# Nanobody edits against the Lysobacter protein NODE_7

Target, a Lysobacter protein listed as NODE_7 (possibly a single domain of it): MKRQASNSHNPADDLDALSEALGALQSREDVRAFLLDLCTPAELEAMTGRWRVVPLLLQGIPYREIHSRTQVSVTTIGRVARTIDHGAGGYAAAIRHTDPELHPGDA

Starting binder, a 117-residue nanobody: QVQLVESGGGLVQAGDSLRLSCAASGRTSDVFLMGWFRQAPGKERERVASITTKVGLTDYADSVKGRFTISRDNAKRTLYLQMNTLKPEDTAVYYCAAMSVDGDSYWGQGTQVTVSS

The predicted pose of the binder on its target:
Amino acid sequence: MKRQASNSHNPADDLDALSEALGALQSREDVRAFLLDLCTPAELEAMTGRWRVVPLLLQGIPYREIHSRTQVSVTTIGRVARTIDHGAGGYAAAIRHTDPELHPGDA
Amino acid sequence: QVQLVESGGGLVQAGDSLRLSCAASGRTSDVFLMGWFRQAPGKERERVASITTKVGLTDYADSVKGRFTISRDNAKRTLYLQMNTLKPEDTAVYYCAAMSVDGDSYWGQGTQVTVSS
Repeated sequence: MKRQASNSHNPADDLDALSEALGALQSREDVRAFLLDLCTPAELEAMTGRWRVVPLLLQGIPYREIHSRTQVSVTTIGRVARTIDHGAGGYAAAIRHTDPELHPGDA
Repeated sequence: QVQLVESGGGLVQAGDSLRLSCAASGRTSDVFLMGWFRQAPGKERERVASITTKVGLTDYADSVKGRFTISRDNAKRTLYLQMNTLKPEDTAVYYCAAMSVDGDSYWGQGTQVTVSS
């Protein structure tokens, strides 16, 4: 087994760099353009499908109906549900920023 | 496998507050969402509020935003709905509901809330 001495790619550093780029964008239009440049159509479809499932799950809509509305598989719907409470907290953070009830101001 | 028992319903005057409770028992480890639904006579059942069981992310129907607050005591496995500034339009049977990560839904028997004008 050869020792790998010169490989400088670290997936965690790559994710941090991508996250920094996304977090620096100042508008929805810039984020949309960045995602269009970064992703293939198949990658976009998978990601937007998972995002569409999140608010439907929060409303308590049955999985079969979520599948009918979104065409996302029941297996993926279940994984999204688990990720809301057991993941890295990203879905919760995004929901709080995009849901008017979660950004009511200080009143 | 999950049993839900509501309490706290009753007759109140418009403008009053009321707090509903829902005790959950059984195999609750897979429940990721709990919520309240209501159904008034002659109307379709509507979602009132929901909360995720670990992160505590909430969702409210527009008709109750700012007046109702959903919360959960994880240690007691008890869901609450604090209803302030009640209106006659809030009159309904209120149901506690839970959903597991497998997509199973569980429902309580309901508790009547009546708001007189």

The site is mostly helical. The binder's CDR2 lies against target L58, I84, D85 and H86, and reaches A92 and I95. CDR1 meets target L57, L58 and A81, while CDR3 meets target G60, Y63 and R82. Numbering is sequential along each chain, with no antibody scheme applied.

All structures and outcomes here come from computation, and no affinity has been measured. Each variant makes two edits to the best design so far and is compared with it. Edited positions always belong to the binder.

## 1. Positions 55 and 58

With V to N at position 55 and T to Y at position 58, predicted binding is preserved. In CDR2, N55 keeps the backbone hydrogen bond to target D85 and adds bonds to target I84 and R96, but gives up the valine's packing on D85. Where T58 only grazes target L102, the longer Y58 lies against target P104 and bonds to the backbone of G105. The added contacts bring no net gain, and neither edit is kept.

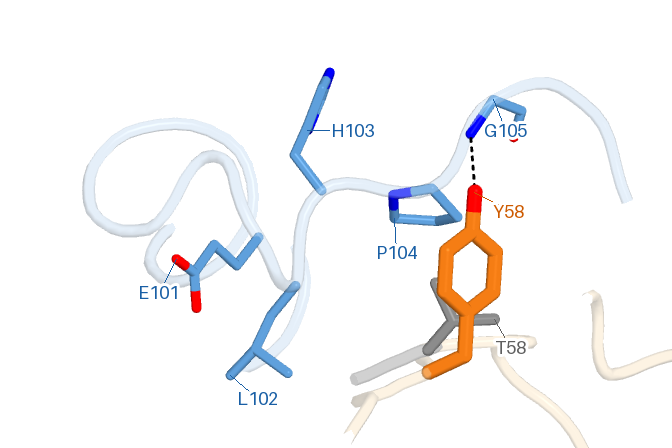
T to Y at position 58 near target L102, P104 and G105, with the old side chain gray, the new one orange and target residues blue. Throughout, dashed lines are the polar contacts of just the one model drawn; only those that persist from model to model count as bonds in the text.

## 2. Positions 33 and 55

For the binder carrying L to F at position 33 and V to Q at position 55, association is predicted to be less favorable. L33 in CDR1 rests on target L58, and F33 spreads onto target Q59 and G60 as well. Q55 holds on to target D85 and adds contacts with R96 and A92. The contacts alone do not explain the decline, and both edits are dropped.

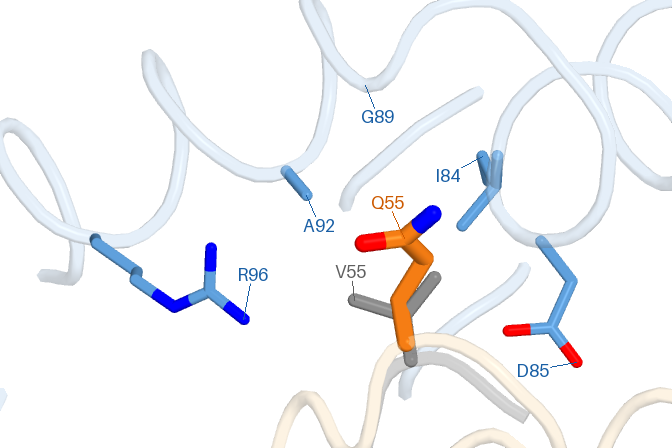
V to Q at position 55, beside target D85, A92 and R96.

## 3. Positions 33 and 57

The edits are L to I at position 33 and L to F at position 57, and the computed verdict is strongly destabilizing for binding. The variant has no reliable placement on the target. Before the edits, both leucines touch target L58, and binder L57 in CDR2 also meets target A92, I95 and L102. The replacements are still hydrophobic, so shape may be the problem. Neither stays.

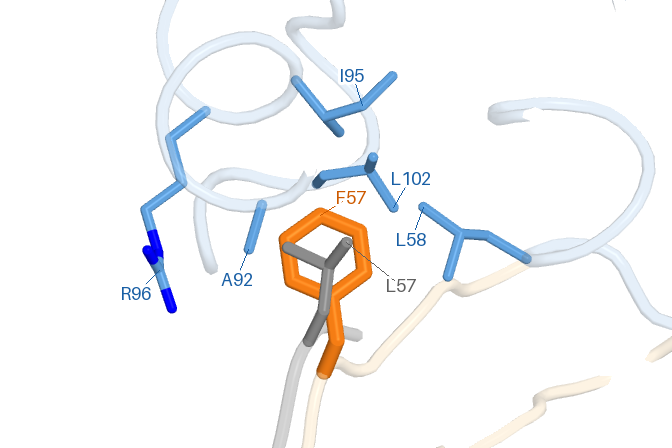
L to F at position 57, with target L58, A92, I95, R96 and L102.

## 4. Positions 30 and 99

Swap in D to S at position 30 and M to I at position 99, and the binder is predicted to end up far weaker. Its position on the target becomes uncertain. D30 in CDR1 has no steady contact at this stage, whereas M99 in CDR3 lies against target G60 and Y63. A shorter, branched isoleucine may fit there less well than flexible methionine, though the serine could also contribute. Both are discarded.

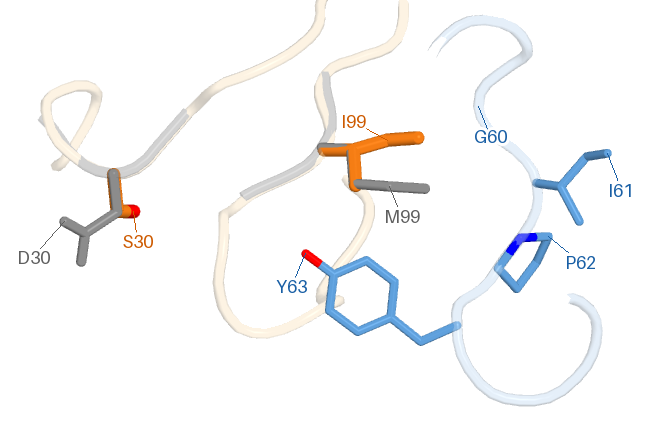
M to I at position 99 and D to S at position 30, laid onto the earlier design's pose, with target G60, I61, P62 and Y63.

## 5. Positions 53 and 100

Once T to Y at position 53 and S to V at position 100 are made, the binder is expected to grip the target more tightly. Y53 in CDR2 keeps the backbone hydrogen bond to target D85 but loses the threonine's side-chain bond. V100 in CDR3, like the serine, only brushes target Y63. Elsewhere, binder F32 gains packing on target Y63, and binder L57 leaves target L58. The benefit may come from a small shift in how the loops sit. Both edits carry forward into the new best design so far.

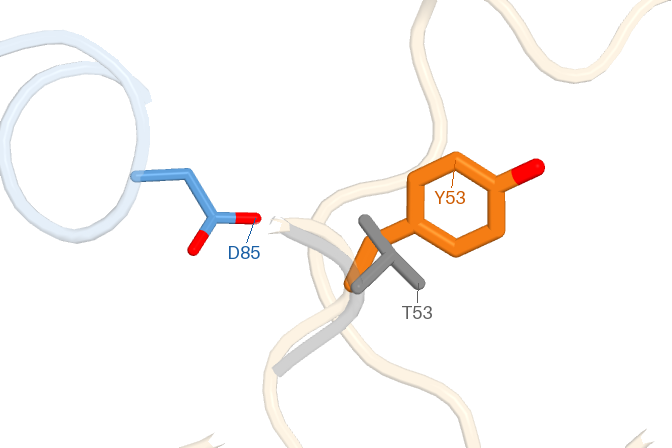
T to Y at position 53, next to target D85.

## 6. Positions 32 and 101

F to V at position 32 and V to K at position 101, placed in the best design so far, shift predicted binding sharply for the worse. No dependable bound arrangement emerges. The original F32 in CDR1 spans target L57, Y63 and A81, while V101 in CDR3 sits on target A81 and R82 and bonds to Y63 through its backbone. Valine probably cannot cover the ring's footprint, and lysine would bring a positive charge near target R82. The pair is set aside.

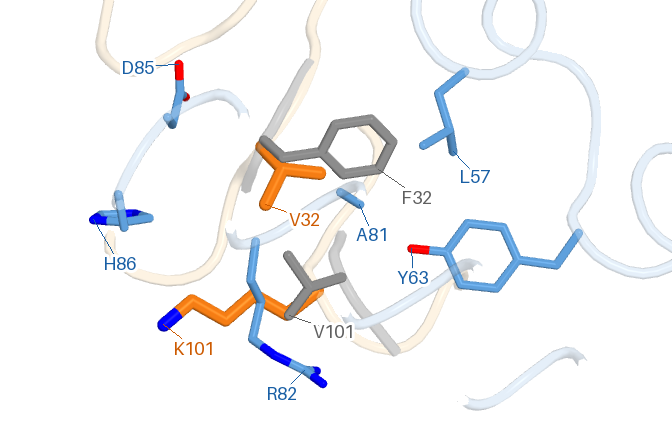
V to K at position 101 and F to V at position 32, laid onto the earlier design's pose, with target L57, Y63, A81 and R82.

## 7. Positions 33 and 57

With L to I at position 33 and L to T at position 57, predicted binding is greatly diminished. The model cannot place this binder with confidence. Threonine is shorter and more polar than the leucine, which now rests on target A92, I95 and R96. However, this variant shares I33, in place of the leucine on target L58, with variant 3, so that edit could account for both declines. Both leucines remain.

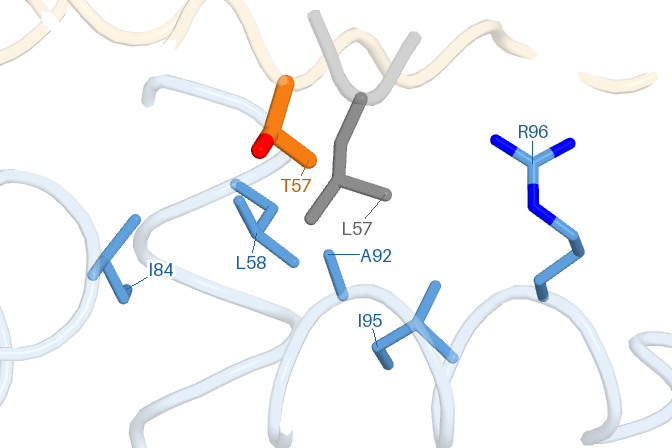
L to T at position 57, with target L58, I84, A92, I95 and R96.

## 8. Positions 52 and 103

For the binder carrying T to P at position 52 and G to Q at position 103, association is predicted to be strongly disfavored. The variant finds no settled position. T52 lies against target I84, just ahead of the CDR2 stretch that binds target D85, and G103 in CDR3 skims target Y63. Introducing proline and removing glycine both restrict the backbone, so either loop may be distorted. Neither edit is kept.

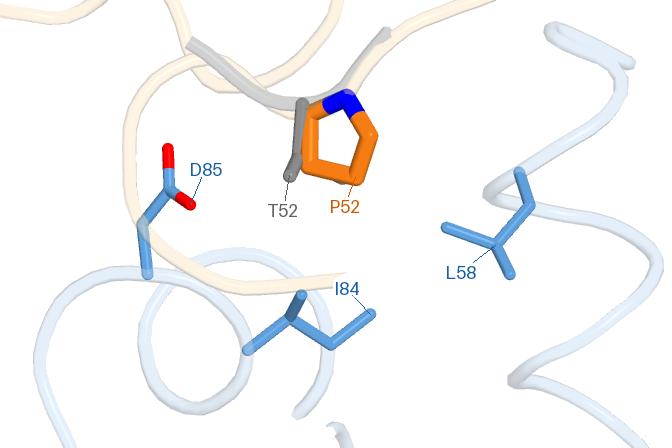
T to P at position 52, laid onto the earlier design's pose, with target L58, I84 and D85.

## 9. Positions 32 and 53

The edits are F to R at position 32 and Y to G at position 53, and the computed verdict is heavily destabilizing for binding. R32 still touches target Y63 and bonds to the backbone of target L57, but loses the ring's packing on target L57 and A81. Binder V101 also leaves A81. G53 keeps the backbone bond to target D85. Lost nonpolar contact is a plausible cause, as is a floppier CDR2, and both edits are dropped.

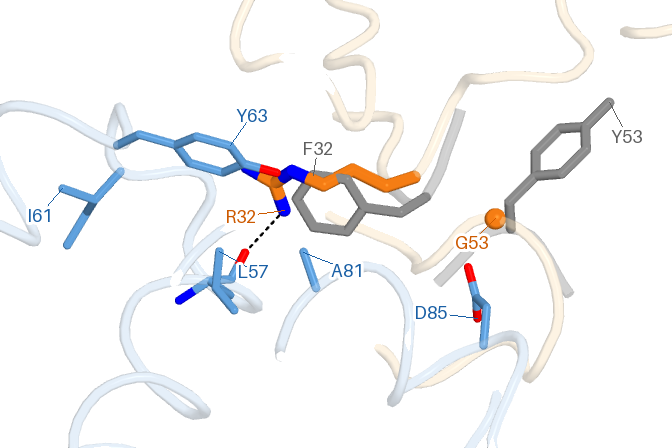
F to R at position 32 and Y to G at position 53, with target L57, Y63, A81 and D85.

## 10. Positions 59 and 101

Swap in D to Q at position 59 and V to W at position 101, and the binder is predicted to be much weaker. In CDR2, Q59 settles on target L58, which the aspartate hardly reaches. W101 keeps the backbone bond to target Y63 and the contact with R82, but trades target A81 for H86. Tryptophan may be too bulky to sit where valine does, although its effect is not separated from the glutamine's. Neither stays.

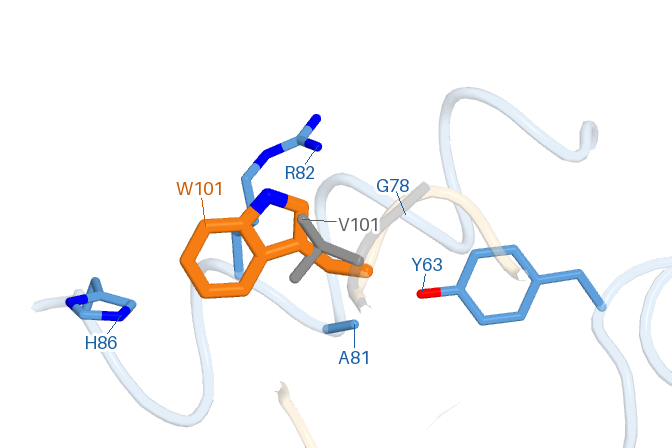
V to W at position 101, with target Y63, A81, R82 and H86.

## 11. Positions 32 and 59

Once F to Y at position 32 and D to T at position 59 are made, the modelled grip on the target is tighter. Y32 covers target L57, Y63 and A81 just as phenylalanine does. T59 rests against target L58 and L102, where D59 makes only glancing contact with target L58 and Q59. A small, uncharged side chain plausibly suits these leucines better than a carboxylate. This variant becomes the best design so far.

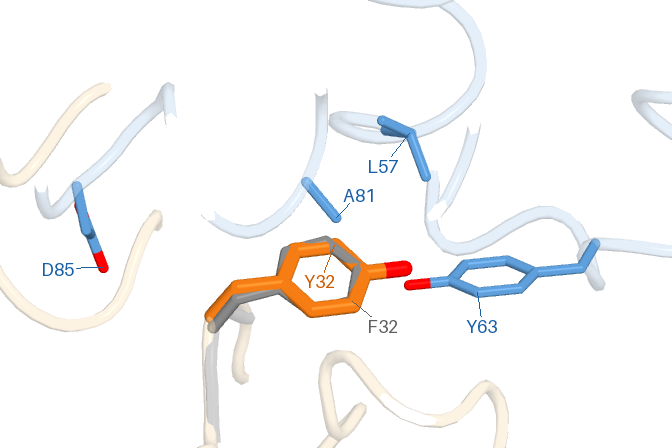
F to Y at position 32, with target L57, Y63, A81 and D85.

## 12. Positions 32 and 103

Y to T at position 32 and G to D at position 103 together shift predicted binding steeply downward. T32 loses the whole patch of target L57, Y63 and A81 and just grazes D85. D103 gains packing and a hydrogen bond at target Y63, plus a salt bridge with target R64. Meanwhile, binder T52 leaves target I84, binder Y53 loses its bond to target D85, and the salt bridge from binder K65 to target E101 breaks. The gains in CDR3 apparently cannot offset these losses, and both edits are discarded.

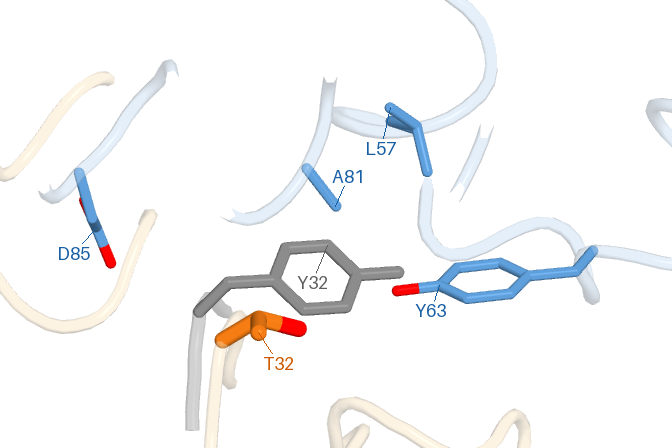
Y to T at position 32, with target L57, Y63, A81 and D85.

## 13. Positions 32 and 102

With Y to F at position 32 and D to E at position 102, predicted binding is essentially unchanged. Either ring covers target L57, Y63 and A81, and either acid in CDR3 stays at the fringe, near target Y63. The tyrosine hydroxyl therefore seems dispensable, which hints that T59 supplies the gain in variant 11. The best design so far keeps Y32 and D102.

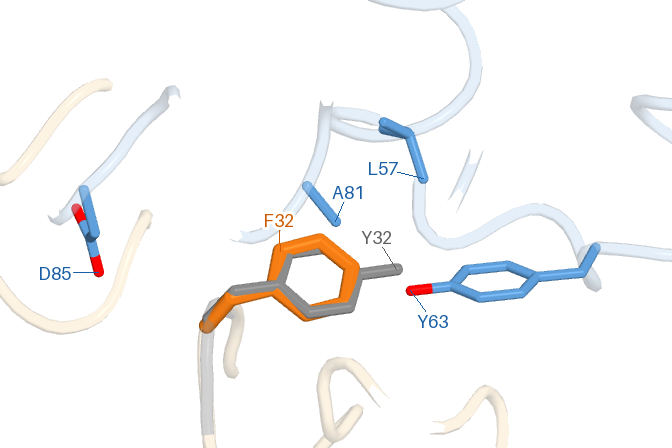
Y to F at position 32, with target L57, Y63, A81 and D85.

## 14. Positions 30 and 55

For the binder carrying D to E at position 30 and V to N at position 55, predicted association is on par with the best design so far. D30 by now forms a salt bridge with target R82, and E30 preserves it. N55 again keeps the backbone bond to target D85 and exchanges packing there for a bond to the backbone of target I84. Binder T52, K65 and V101 lose contacts with target I84, E101 and A81, respectively, at no evident net cost. Neither edit is adopted.

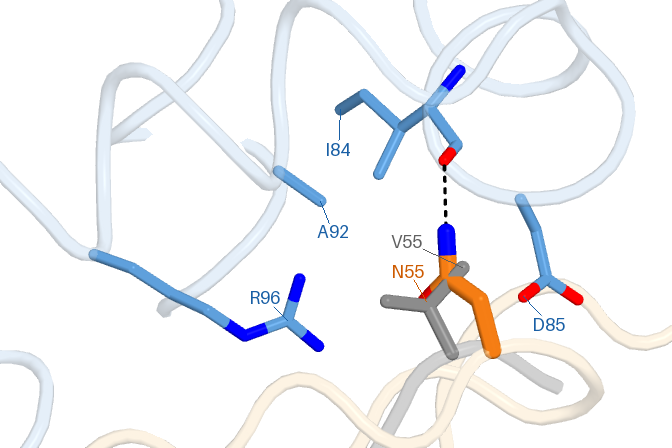
V to N at position 55, with target I84, D85, A92 and R96.

## 15. Positions 50 and 54

The edits are S to T at position 50 and K to N at position 54, and the computed verdict is stabilizing for binding. Both lie in CDR2. T50 keeps the hydrogen bond to the backbone of target L58 and adds packing on target Q59, presumably through its extra methyl. N54 retains the lysine's backbone bond and packing at target D85, and adds side-chain bonds to D85 and H86. These gains seem to outweigh the loss of the binder's T52 contact with target I84 and its K65 salt bridge with target E101. Both edits carry forward, with the credit unassigned.

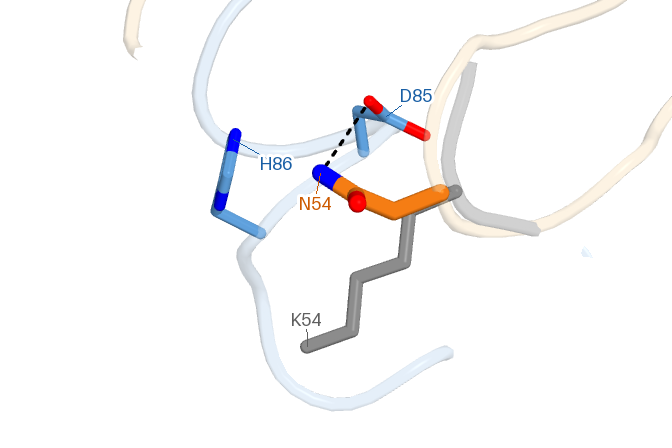
K to N at position 54, beside target D85 and H86.

## 16. Positions 50 and 55

Swap in T to F at position 50 and V to F at position 55, and the binder is expected to end up weaker. F50 lies on target Q59 and G60 but has no hydroxyl to bond to the backbone of target L58. F55 extends over target I84, D85, G87 and G89 and adds a backbone bond to R96, while binder T52 and N54 gain bonds to target D85. The lost bond at position 50, or crowding by the rings, may outweigh all this. Neither edit is kept.

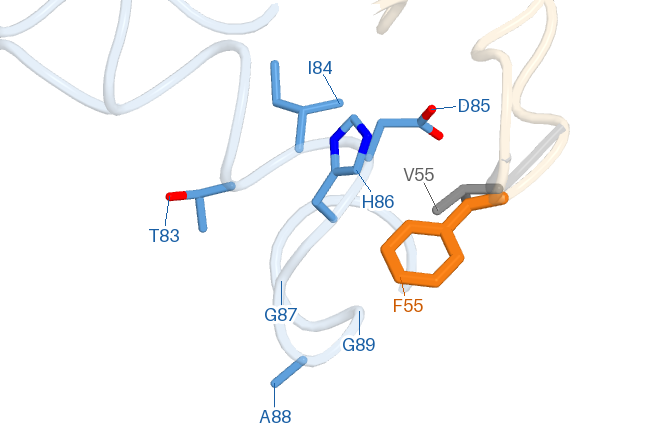
V to F at position 55, with target I84, D85, G87 and G89.

## 17. Positions 100 and 101

Once V to M at position 100 and V to T at position 101 are made, the binder is predicted to grip about as tightly as before. M100 adds a backbone bond to target Y63. T101 keeps its own bond to Y63 and its contact with target R82, but loses A81. Since W101 also loses A81, the contrast suggests that staying valine-sized matters more than that contact. Both valines remain.

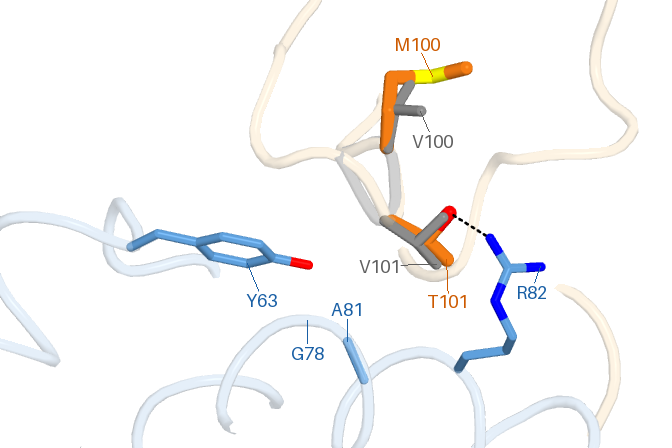
V to T at position 101 and V to M at position 100, with target Y63, G78, A81 and R82.

## 18. Positions 32 and 57

Y to L at position 32 and L to F at position 57, placed in the best design so far, shift predicted binding very unfavorably. L32 touches target A81 and R82 but leaves target L57 and Y63. F57 keeps target A92, I95 and R96 and adds L58. Binder Y53 loses its bond to target D85, binder V101 leaves target A81, and binder M99 moves from target G60 to Y63. Hydrophobicity alone seems insufficient at position 32, though F57 may share the blame. Both edits are dropped.

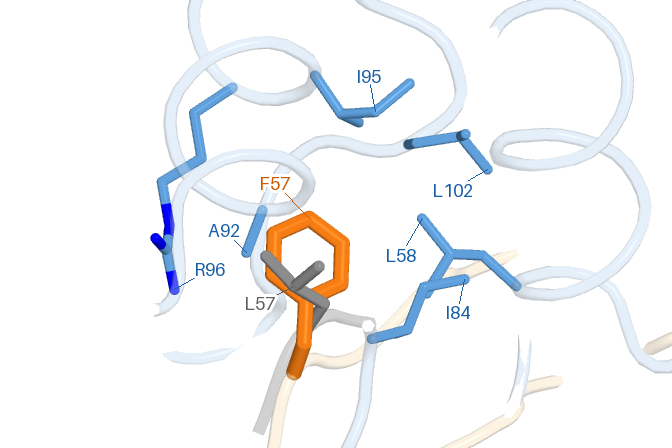
L to F at position 57, with target L58, A92, I95 and R96.

## The resulting design

The overall best is variant 15, which carries Y32, T50, Y53, N54, T59 and V100. It is predicted to bind far better than the starting design, with a confidently modelled interface.

Final sequence: QVQLVESGGGLVQAGDSLRLSCAASGRTSDVYLMGWFRQAPGKERERVATITYNVGLTTYADSVKGRFTISRDNAKRTLYLQMNTLKPEDTAVYYCAAMVVDGDSYWGQGTQVTVSS

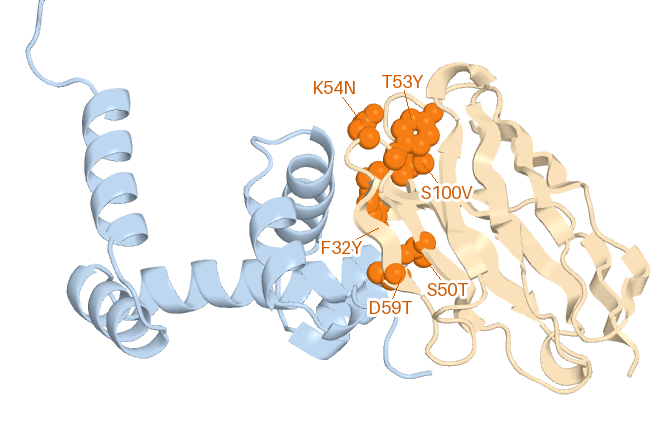
The whole final complex, with the target pale blue, the binder pale orange and side chains that differ from the start as orange spheres.

## What the target wants from a binder

Because edits come in pairs, these preferences are inferences. The predictions most consistently favor an aromatic ring, F or Y, at binder position 32, spanning target L57, Y63 and A81. Every variant with V, R, T or L there fares far worse.

In CDR2, the predictions favor backbone hydrogen bonds from positions 53 to 55 to target D85, with Y at 53, N at 54 to reach D85 and H86, and a compact V or N at 55. Around target L58, they favor a small hydroxyl side chain at 50, an uncharged threonine at 59 and leucine at 33. Leucine is also the preferred choice at 57, against target A92, I95 and R96.

In CDR3, they favor keeping M99 on target G60, and a small V or T at 101 beside target R82, with its backbone bonded to target Y63. Either acid at CDR1 position 30 can pair with R82.

The predictions argue against K or W at 101, proline at 52, replacing G103, and bulky side chains at 50 and 55. Extra contacts alone are a poor guide, since several variants gain them and are still predicted to bind less well.